# Nanobody replacements at the surface of a helix-turn-helix regulator

The target was a helix-turn-helix transcriptional regulator from Alphaproteobacteria, or possibly one domain of it.

Target sequence: MSLDTEGVTITAGQMKAARALLGMSGEGLAKLSGVSLVTIRRAESARGLAGMMRANADAIRRALNAAGIGFIPENGGGAGVRLRKPGEQH

Starting nanobody, numbered sequentially rather than by an antibody scheme: QVQLVESGGGLVQAGDSLRLSCAASGRTSDIYAMAWFRQAPGKEREFVAAIFWSSGSTYYADSVRGRFTISKDNAKNTVNLRMNSLKSEDTAIYYCAASDIDFSGPPGIPVLYSYWGQGTQVTVSS

In silico complex, binder last:
């Protein structure tokens, strides 16, 4: 499934799952996305993405996408993520 | 914070061997992985080989597997690429890259690499 639109936010679950697929720490994601580690930790906390600026959520999503993560929206099954094959559409 | 300098490029004939080296300096304790990428004229930059610094695990693009060998020298903070059985298709500028991002997923994605050398030309004549 193609992503809904460019810049659509991600869920905390998708973010955690994406990092696990990449074997990447919160610190690594901070470096990749340019978003502070504090912001990433908050986004992954029990509070979720509440209070996060849209620009930060978009930066995280773009960074994970660039690193090979495909985002699967809720389409009757829950939202998810996967590693893309080389050459596969984002 | 990390500087990378490639060496060893040149003009060779098909079937020859060549060894590229990449010396890292600066904050080298931050390096998690090093890789070689290459770019031929008119083509997109492509992954060649990578090595994870701590584990020593190596990865290769299908086009070079069995012909190229990546290795590291921890004492010199140097990565080497030995290229055997060179083909005209291997003609490219070869770039050394280093990642300061911890990851264990596929290493052939350029965005994972924060530091890049200036490149060294490899030309394989038929």
């Amino acid at each position: 499934m193609s992503l809904d639109t460019e810049g659509v936010t991600i869920t905390a679950g998708q973010m955690k799952a994406a990092r696990a697929l990449l074997g990447m720490s919160g610190e690594g994601l901070a470096k990749l996305s340019g978003v502070s580690l504090v912001t990433i930790r908050r986004a992954e906390s029990a509070r979720g993405l509440a209070g996060m600026m849209r620009a930060n959520a978009d930066a995280i999503r773009r960074a994970l996408n660039a690193a090979g993560i495909g985002f699967i929206p809720e389409n009757g099954g829950g939202a998810g993520v996967r590693l893309r094959k080389p050459g596969e559409q984002h | 914070q990390v500087q990378l300098v490639e060496s060893g490029g040149g003009l060779v004939q098909a079937g020859d061997s060549l060894r590229l080296s990449c010396a890292a300096s600066g904050r080298t304790s931050d390096i998690y992985a090093m890789a070689w990428f290459r770019q031929a004229p008119g083509k997109e930059r492509e992954f060649v080989a990578a090595i994870f610094w701590s584990s020593g695990s190596t990865y290769y693009a299908d086009s070079v597997r069995g012909r190229f060998t990546i290795s590291k020298d921890n004492a010199k903070n140097t990565v080497n690429l030995r290229m055997n059985s060179l083909k005209s298709e291997d003609t490219a500028i070869y770039y050394c890259a280093a990642s300061d991002i911890d990851f264990s997923g596929p290493p052939g994605i350029p965005v994972l690499y924060s530091y890049w050398g200036q490149g060294t030309q490899v030309t394989v004549s038929s």

All structures and outcomes described here were computed predictions, not laboratory measurements.

## Round 1: D102G/S104R

In the binder's CDR3 loop, Asp102 lay against target Ser25, hydrogen-bonding to its side chain and backbone, while Ser104 shared a backbone hydrogen bond with target Leu22. With D102G/S104R, predicted binding was far weaker. No reliable binding position emerged. Glycine may have removed a polar anchor, although the bulky arginine could also have been responsible.

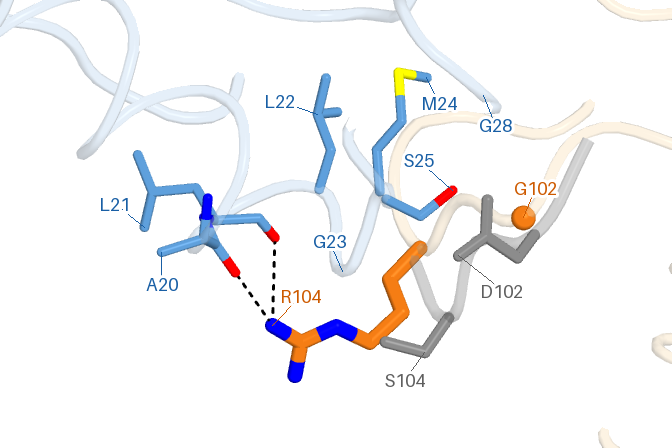
D102G/S104R near target Leu22 and Ser25, with old side chains in gray, new ones in orange and target residues in blue. The close-ups each come from a single predicted structure, whose polar contacts are dashed; the discussion ignores those that don't recur across predictions.

## Round 2: I101F/D102W

Binder Ile101 nestled among target Met24, Gly28, Lys31 and Leu32, next to Asp102 on target Ser25. Making both aromatic left predicted binding about the same, so the starting design was kept. Phe101 lost the Lys31 contact, while Trp102 hydrogen-bonded to the target backbone at Gly23 and Ser25. Binder Asp100 traded its backbone bond to Lys31 for packing and a salt bridge. Gains and losses plausibly cancelled.

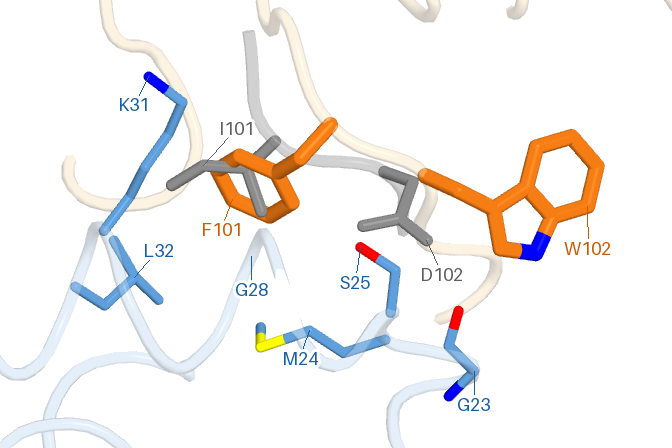
I101F/D102W beside target Gly23, Met24, Ser25 and Leu32.

## Round 3: I101N/V111Q

Binder Ile101 and Val111 both touched target Leu32, and Val111 also covered Ala66 and Ala67. Replacing them with polar amides was predicted to weaken binding greatly. The complex could not be modelled with confidence. Asparagine may have been a poor match for the oily Met24 and Leu32, but its effect was not separated from the glutamine's.

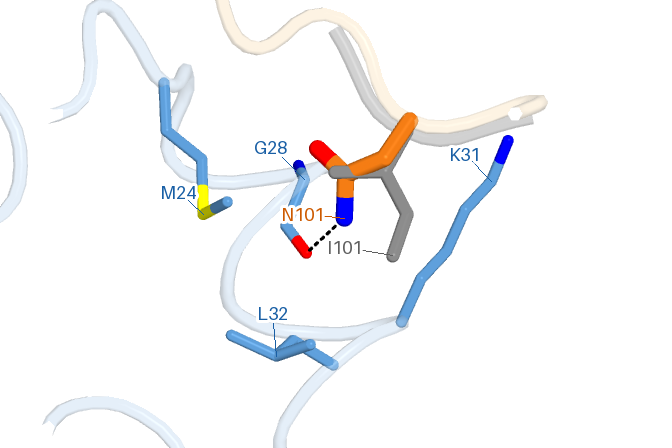
I101N among target Met24, Gly28, Lys31 and Leu32.

## Round 4: D100L/G105V

Both original binder residues hydrogen-bonded through their backbones, Asp100 to target Lys31 and Gly105 to target Leu22. Predicted binding became much weaker after D100L/G105V, and the nanobody's placement was uncertain. Valine branches close to the backbone and might have distorted the loop, while leucine removed a negative charge near the lysine.

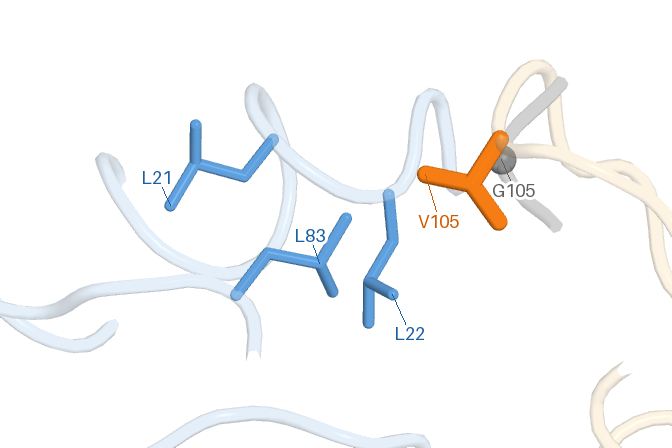
G105V next to target Leu21, Leu22 and Leu83.

## Round 5: D102E/S104N

These replacements lengthened binder Asp102, the partner of target Ser25, and enlarged Ser104, the partner of target Leu22. They were predicted to weaken binding. Asn104 kept the backbone bond and added a hydrogen bond to the backbone of target Gly23, and binder Asp100 gained a salt bridge to Lys31. Glu102, however, only grazed the target, suggesting that one extra carbon spoiled the fit to Ser25.

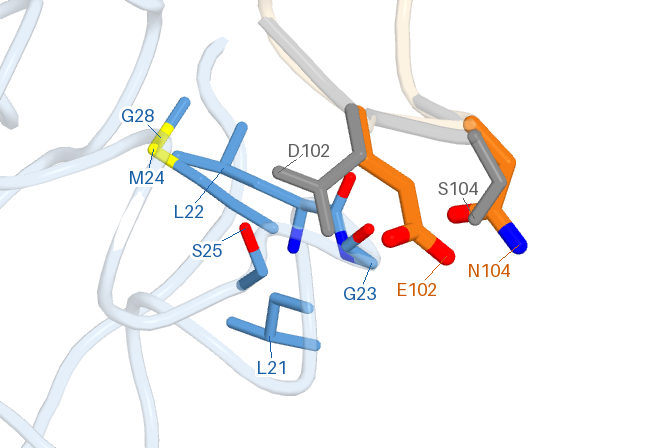
D102E/S104N along target Leu22, Gly23, Met24 and Ser25.

## Round 6: I101F/D102T/S104D

Three binder contacts changed together: Ile101 on the target's Met24 and Leu32 patch, Asp102 on Ser25, and Ser104 on Leu22. The result was far weaker predicted binding, with no dependable arrangement of the two proteins. Since Phe101 had been tolerated in round 2, suspicion fell more on Thr102 or on the new charge at 104, near the target's backbone carbonyls.

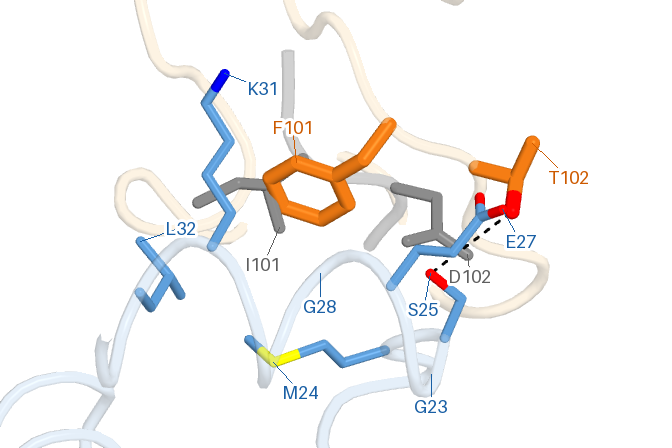
I101F/D102T facing target Met24, Ser25, Gly28 and Leu32.

## Round 7: I101P/I109L

Proline replaced binder Ile101, which met target Met24 and Leu32, and leucine replaced Ile109, which rested on target Ala67. The pair was predicted to weaken binding sharply. The new contacts could not be trusted, but proline restricts the backbone and may have bent the loop away from its partners.

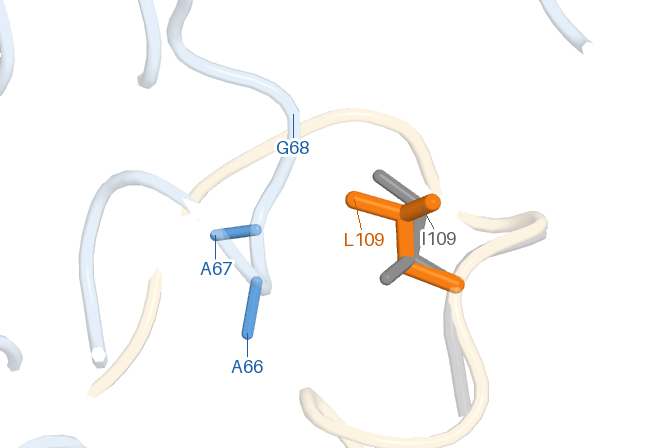
I109L laid onto the earlier design's pose, near target Ala66, Ala67 and Gly68.

## Round 8: D100R/I109L/L112P

Before these replacements, binder Asp100 bonded to target Lys31, Ile109 touched Ala67, and Leu112 just brushed Met24 and Ala67. Predicted binding was much weaker afterward, and no convincing complex formed. Repulsion between arginine and Lys31 was one possible cause, and strain from proline another. Leu109, shared with round 7, could not be excluded.

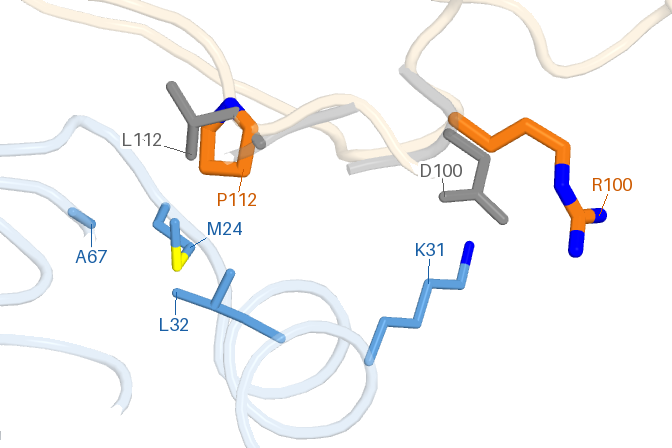
D100R/L112P laid onto the earlier design's pose, with target Met24, Lys31, Leu32 and Ala67.

## Round 9: D102W/G105L

Large hydrophobic residues took the places of binder Asp102 and Gly105, which had hydrogen-bonded to target Ser25 and Leu22, respectively. Predicted binding weakened greatly, leaving the interface unresolved. Trp102 had been accommodated in round 2, albeit beside Phe101, so leucine at 105 was the likelier problem.

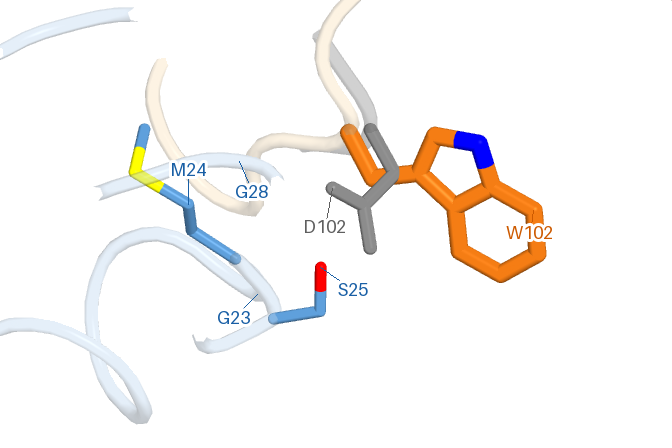
D102W laid onto the earlier design's pose, by target Gly23, Met24 and Ser25.

## Round 10: D100E/S104Q

Binder Asp100 and Ser104, whose backbones bonded to target Lys31 and Leu22, received longer polar side chains. This was predicted to weaken binding. Gln104 retained its bond and leaned on target Gly23, whereas Glu100 lay against Lys31 without the hydrogen bond. The extra flexibility may have cost more than the new packing returned.

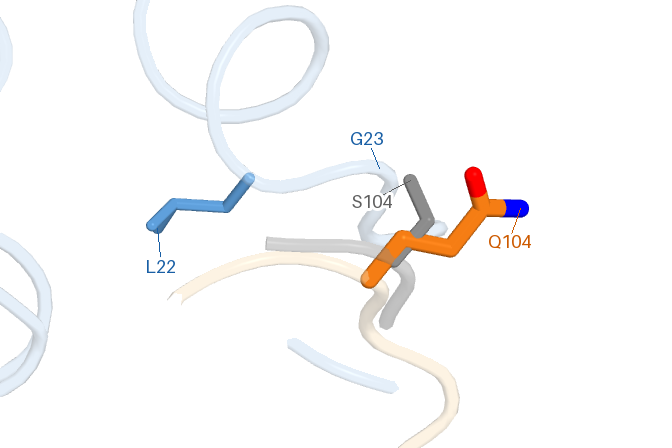
S104Q alongside target Leu22 and Gly23.

## Round 11: S104V/V111K

Valine replaced binder Ser104, opposite target Leu22, and lysine replaced Val111, which covered target Leu32, Ala66 and Ala67. Predicted binding came out weaker. The backbone bond at 104 survived, but Lys111 lost contact with Ala67. A charge on this nonpolar patch may have been costly, as may the loss of serine's hydroxyl.

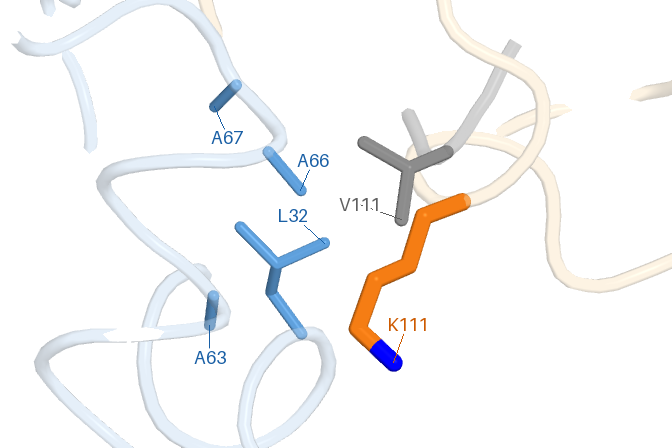
V111K near target Leu32, Ala66 and Ala67.

## Round 12: D100Q/G105L

This pair neutralized binder Asp100, by target Lys31, and added a side chain to Gly105, by target Leu22. It was predicted to weaken binding severely, and the nanobody found no well-defined position. All three variants with valine or leucine at 105 had now fared badly, suggesting that branched hydrophobic groups fitted poorly there, though none was tested alone.

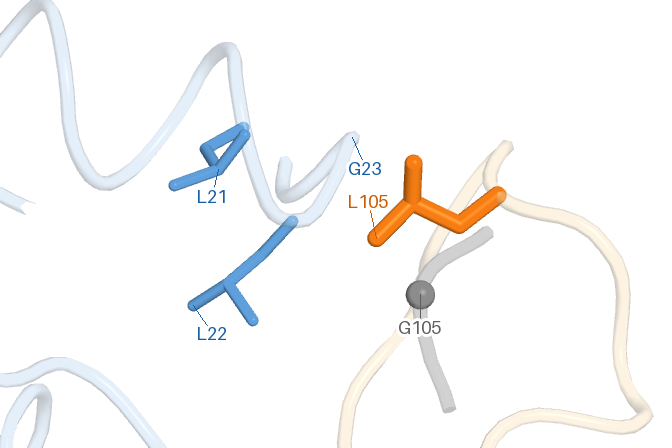
G105L beside target Leu21, Leu22 and Gly23.

## Round 13: D102T/F103W

Binder Asp102 held target Ser25, while Phe103 only skimmed Leu22, Gly23 and Met24. D102T/F103W gave weaker predicted binding, and the starting nanobody remained the best design so far. Thr102 lost the Ser25 hydrogen bonds and Trp103 stayed at the margin, so the larger ring apparently offered no compensation.

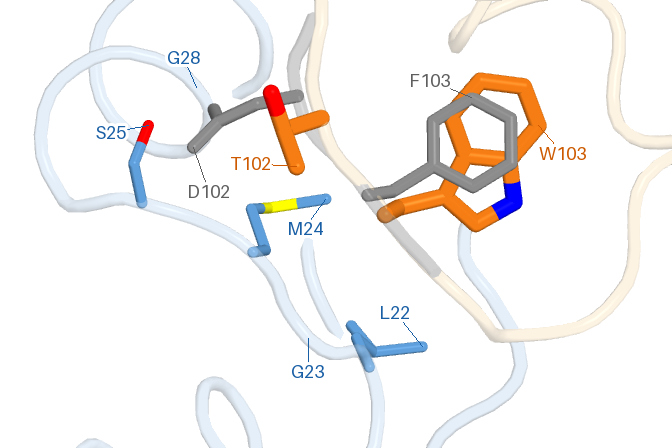
D102T/F103W by target Leu22, Gly23, Met24 and Ser25.

## Round 14: D100W/G105R

Binder Asp100 and Gly105, bonded through their backbones to target Lys31 and Leu22, both received large side chains. Predicted binding was stronger, and this variant became the best design so far.

Both backbone bonds persisted. Arg105 also hydrogen-bonded to the backbone of target Leu21 and lay against Leu83. Unlike valine or leucine, arginine has a slender stem and a tip that can donate hydrogen bonds to carbonyls. That probably helped, although a contribution from Trp100 remained possible.

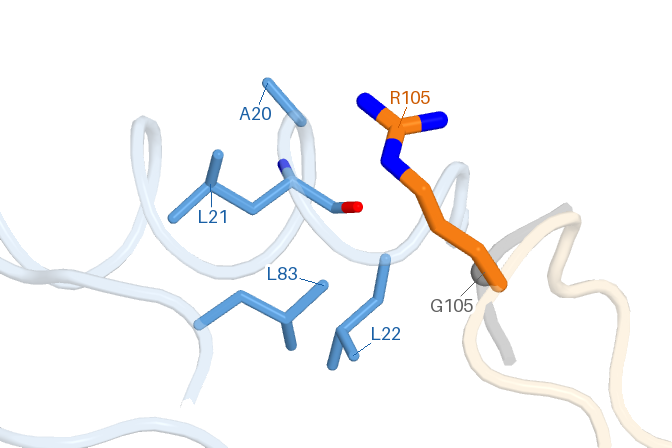
G105R with target Ala20, Leu21, Leu22 and Leu83.

## Round 15: W100D/I109W

Binder Trp100, bonded to target Lys31, returned to aspartate, and Ile109, which touched only target Ala67, became tryptophan. The combination was predicted to strengthen binding and was carried forward with Arg105.

Asp100 kept the backbone bond, while Trp109 spread across target Ala67, Gly68, Arg84, Lys85 and Pro86. Its broad ring spanned a helix end and a neighboring loop, a likely source of the gain, though the restored charge near Lys31 could also have helped.

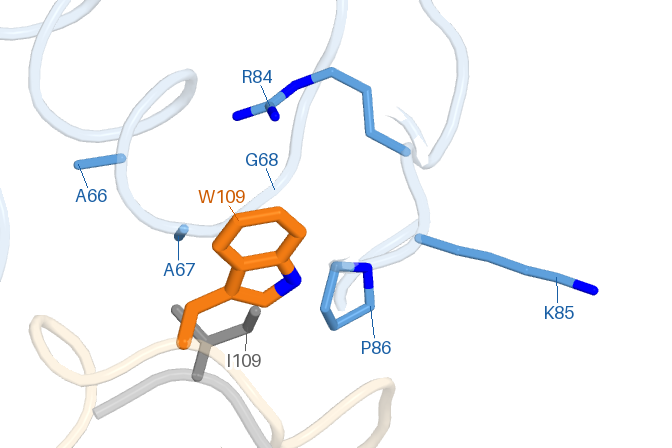
I109W amid target Ala67, Gly68, Arg84, Lys85 and Pro86.

## Round 16: I101V/P106V/V111N

Binder Ile101 occupied the target's Met24 and Leu32 patch, Pro106 touched Leu83, and Val111 covered Leu32, Ala66 and Ala67. Replacing all three made predicted binding stronger, giving a new best design so far.

Val101 preserved isoleucine's contacts, Val106 reached target Leu22 as well as Leu83, and Asn111 kept only Ala66. Binder Asp100 exchanged its backbone bond for packing and a salt bridge with Lys31, and Asp102 now used its own backbone to bond to that of Ser25. The loop may have settled more comfortably, but no single replacement could be credited.

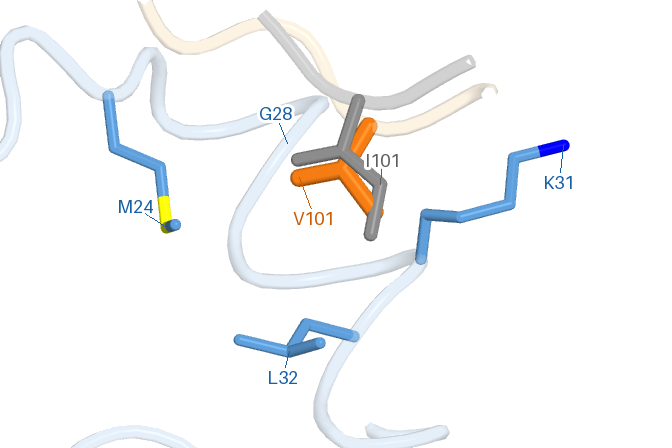
I101V facing target Met24, Gly28, Lys31 and Leu32.

## Round 17: V101L/D102T/F103L

In the best design so far, binder Val101 and Phe103 both touched target Met24, and Asp102 between them held Ser25. V101L/D102T/F103L was predicted to weaken binding greatly and was dropped. No trustworthy interface remained to inspect. Every variant with Thr102 had lost ground, consistent with threonine being a poor partner for Ser25.

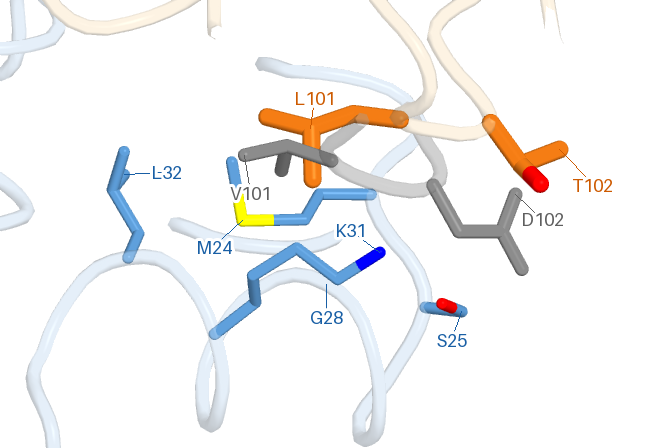
V101L/D102T near target Met24, Ser25, Gly28 and Leu32.

## Round 18: F52R/N111V

Binder Phe52, in CDR2, had no lasting target contact, and Asn111 touched target Ala66. With arginine at 52 and valine restored at 111, predicted binding was far weaker, so neither was kept.

Val111 regained Ala67, and Arg52 made no consistent contact. Elsewhere, the binder lost Asp102's backbone bond to Ser25, Phe103's contact with Met24, and a bond from Arg105 to the Ala20 backbone. Phe52 might have supported the shape of CDR3, but the contacts did not establish why these losses occurred.

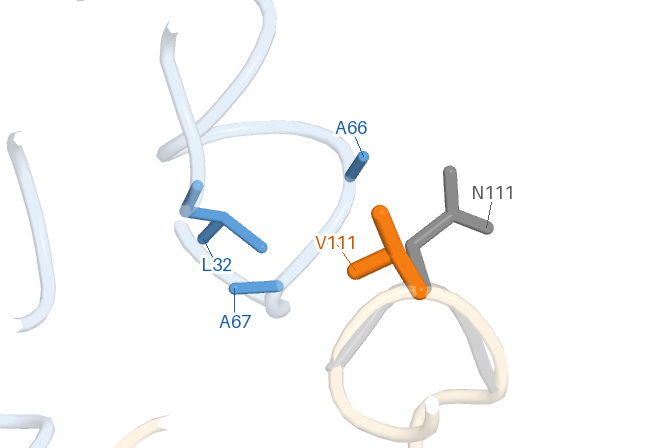
N111V beside target Leu32, Ala66 and Ala67.

## The final design and what the target favors

The best design overall came from round 16. It carried I101V/G105R/P106V/I109W/V111N, had a confidently modelled interface, and was predicted to bind far more strongly than the start.

Final sequence: QVQLVESGGGLVQAGDSLRLSCAASGRTSDIYAMAWFRQAPGKEREFVAAIFWSSGSTYYADSVRGRFTISKDNAKNTVNLRMNSLKSEDTAIYYCAASDVDFSRVPGWPNLYSYWGQGTQVTVSS

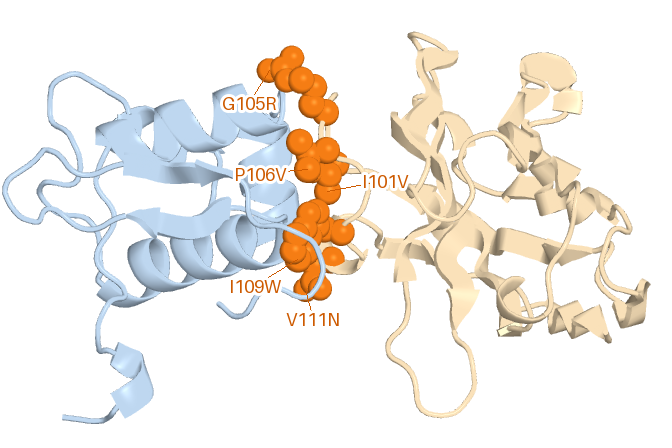
The final complex, with the target in pale blue, the binder in pale orange and side chains that differ from the start as orange spheres.

The predictions favor a CDR3 that hydrogen-bonds along the target backbone from Ala20 to Ser25. On the binder, that means aspartate at 102 for Ser25, a small serine at 104 for Leu22 and Gly23, and arginine at 105 to reach Ala20 and Leu21. Aspartate at 100 can pair with target Lys31, although tryptophan was tolerated.

Around this polar core, they favor compact hydrophobic residues at 101, for target Met24 and Leu32, and at 106, for Leu22 and Leu83. A broad aromatic at 109 covers the target between Ala67 and Pro86. Binder Phe103, Asn111 and Leu112 complete the contact at Met24, Ala66 and Ala67, respectively.

The predictions argue against valine or leucine at 105; glycine, threonine or glutamate at 102; asparagine or proline at 101; and glutamine or lysine at 111. They also suggest leaving binder Phe52 in place. Because replacements always came in groups, each of these preferences is an inference from combinations.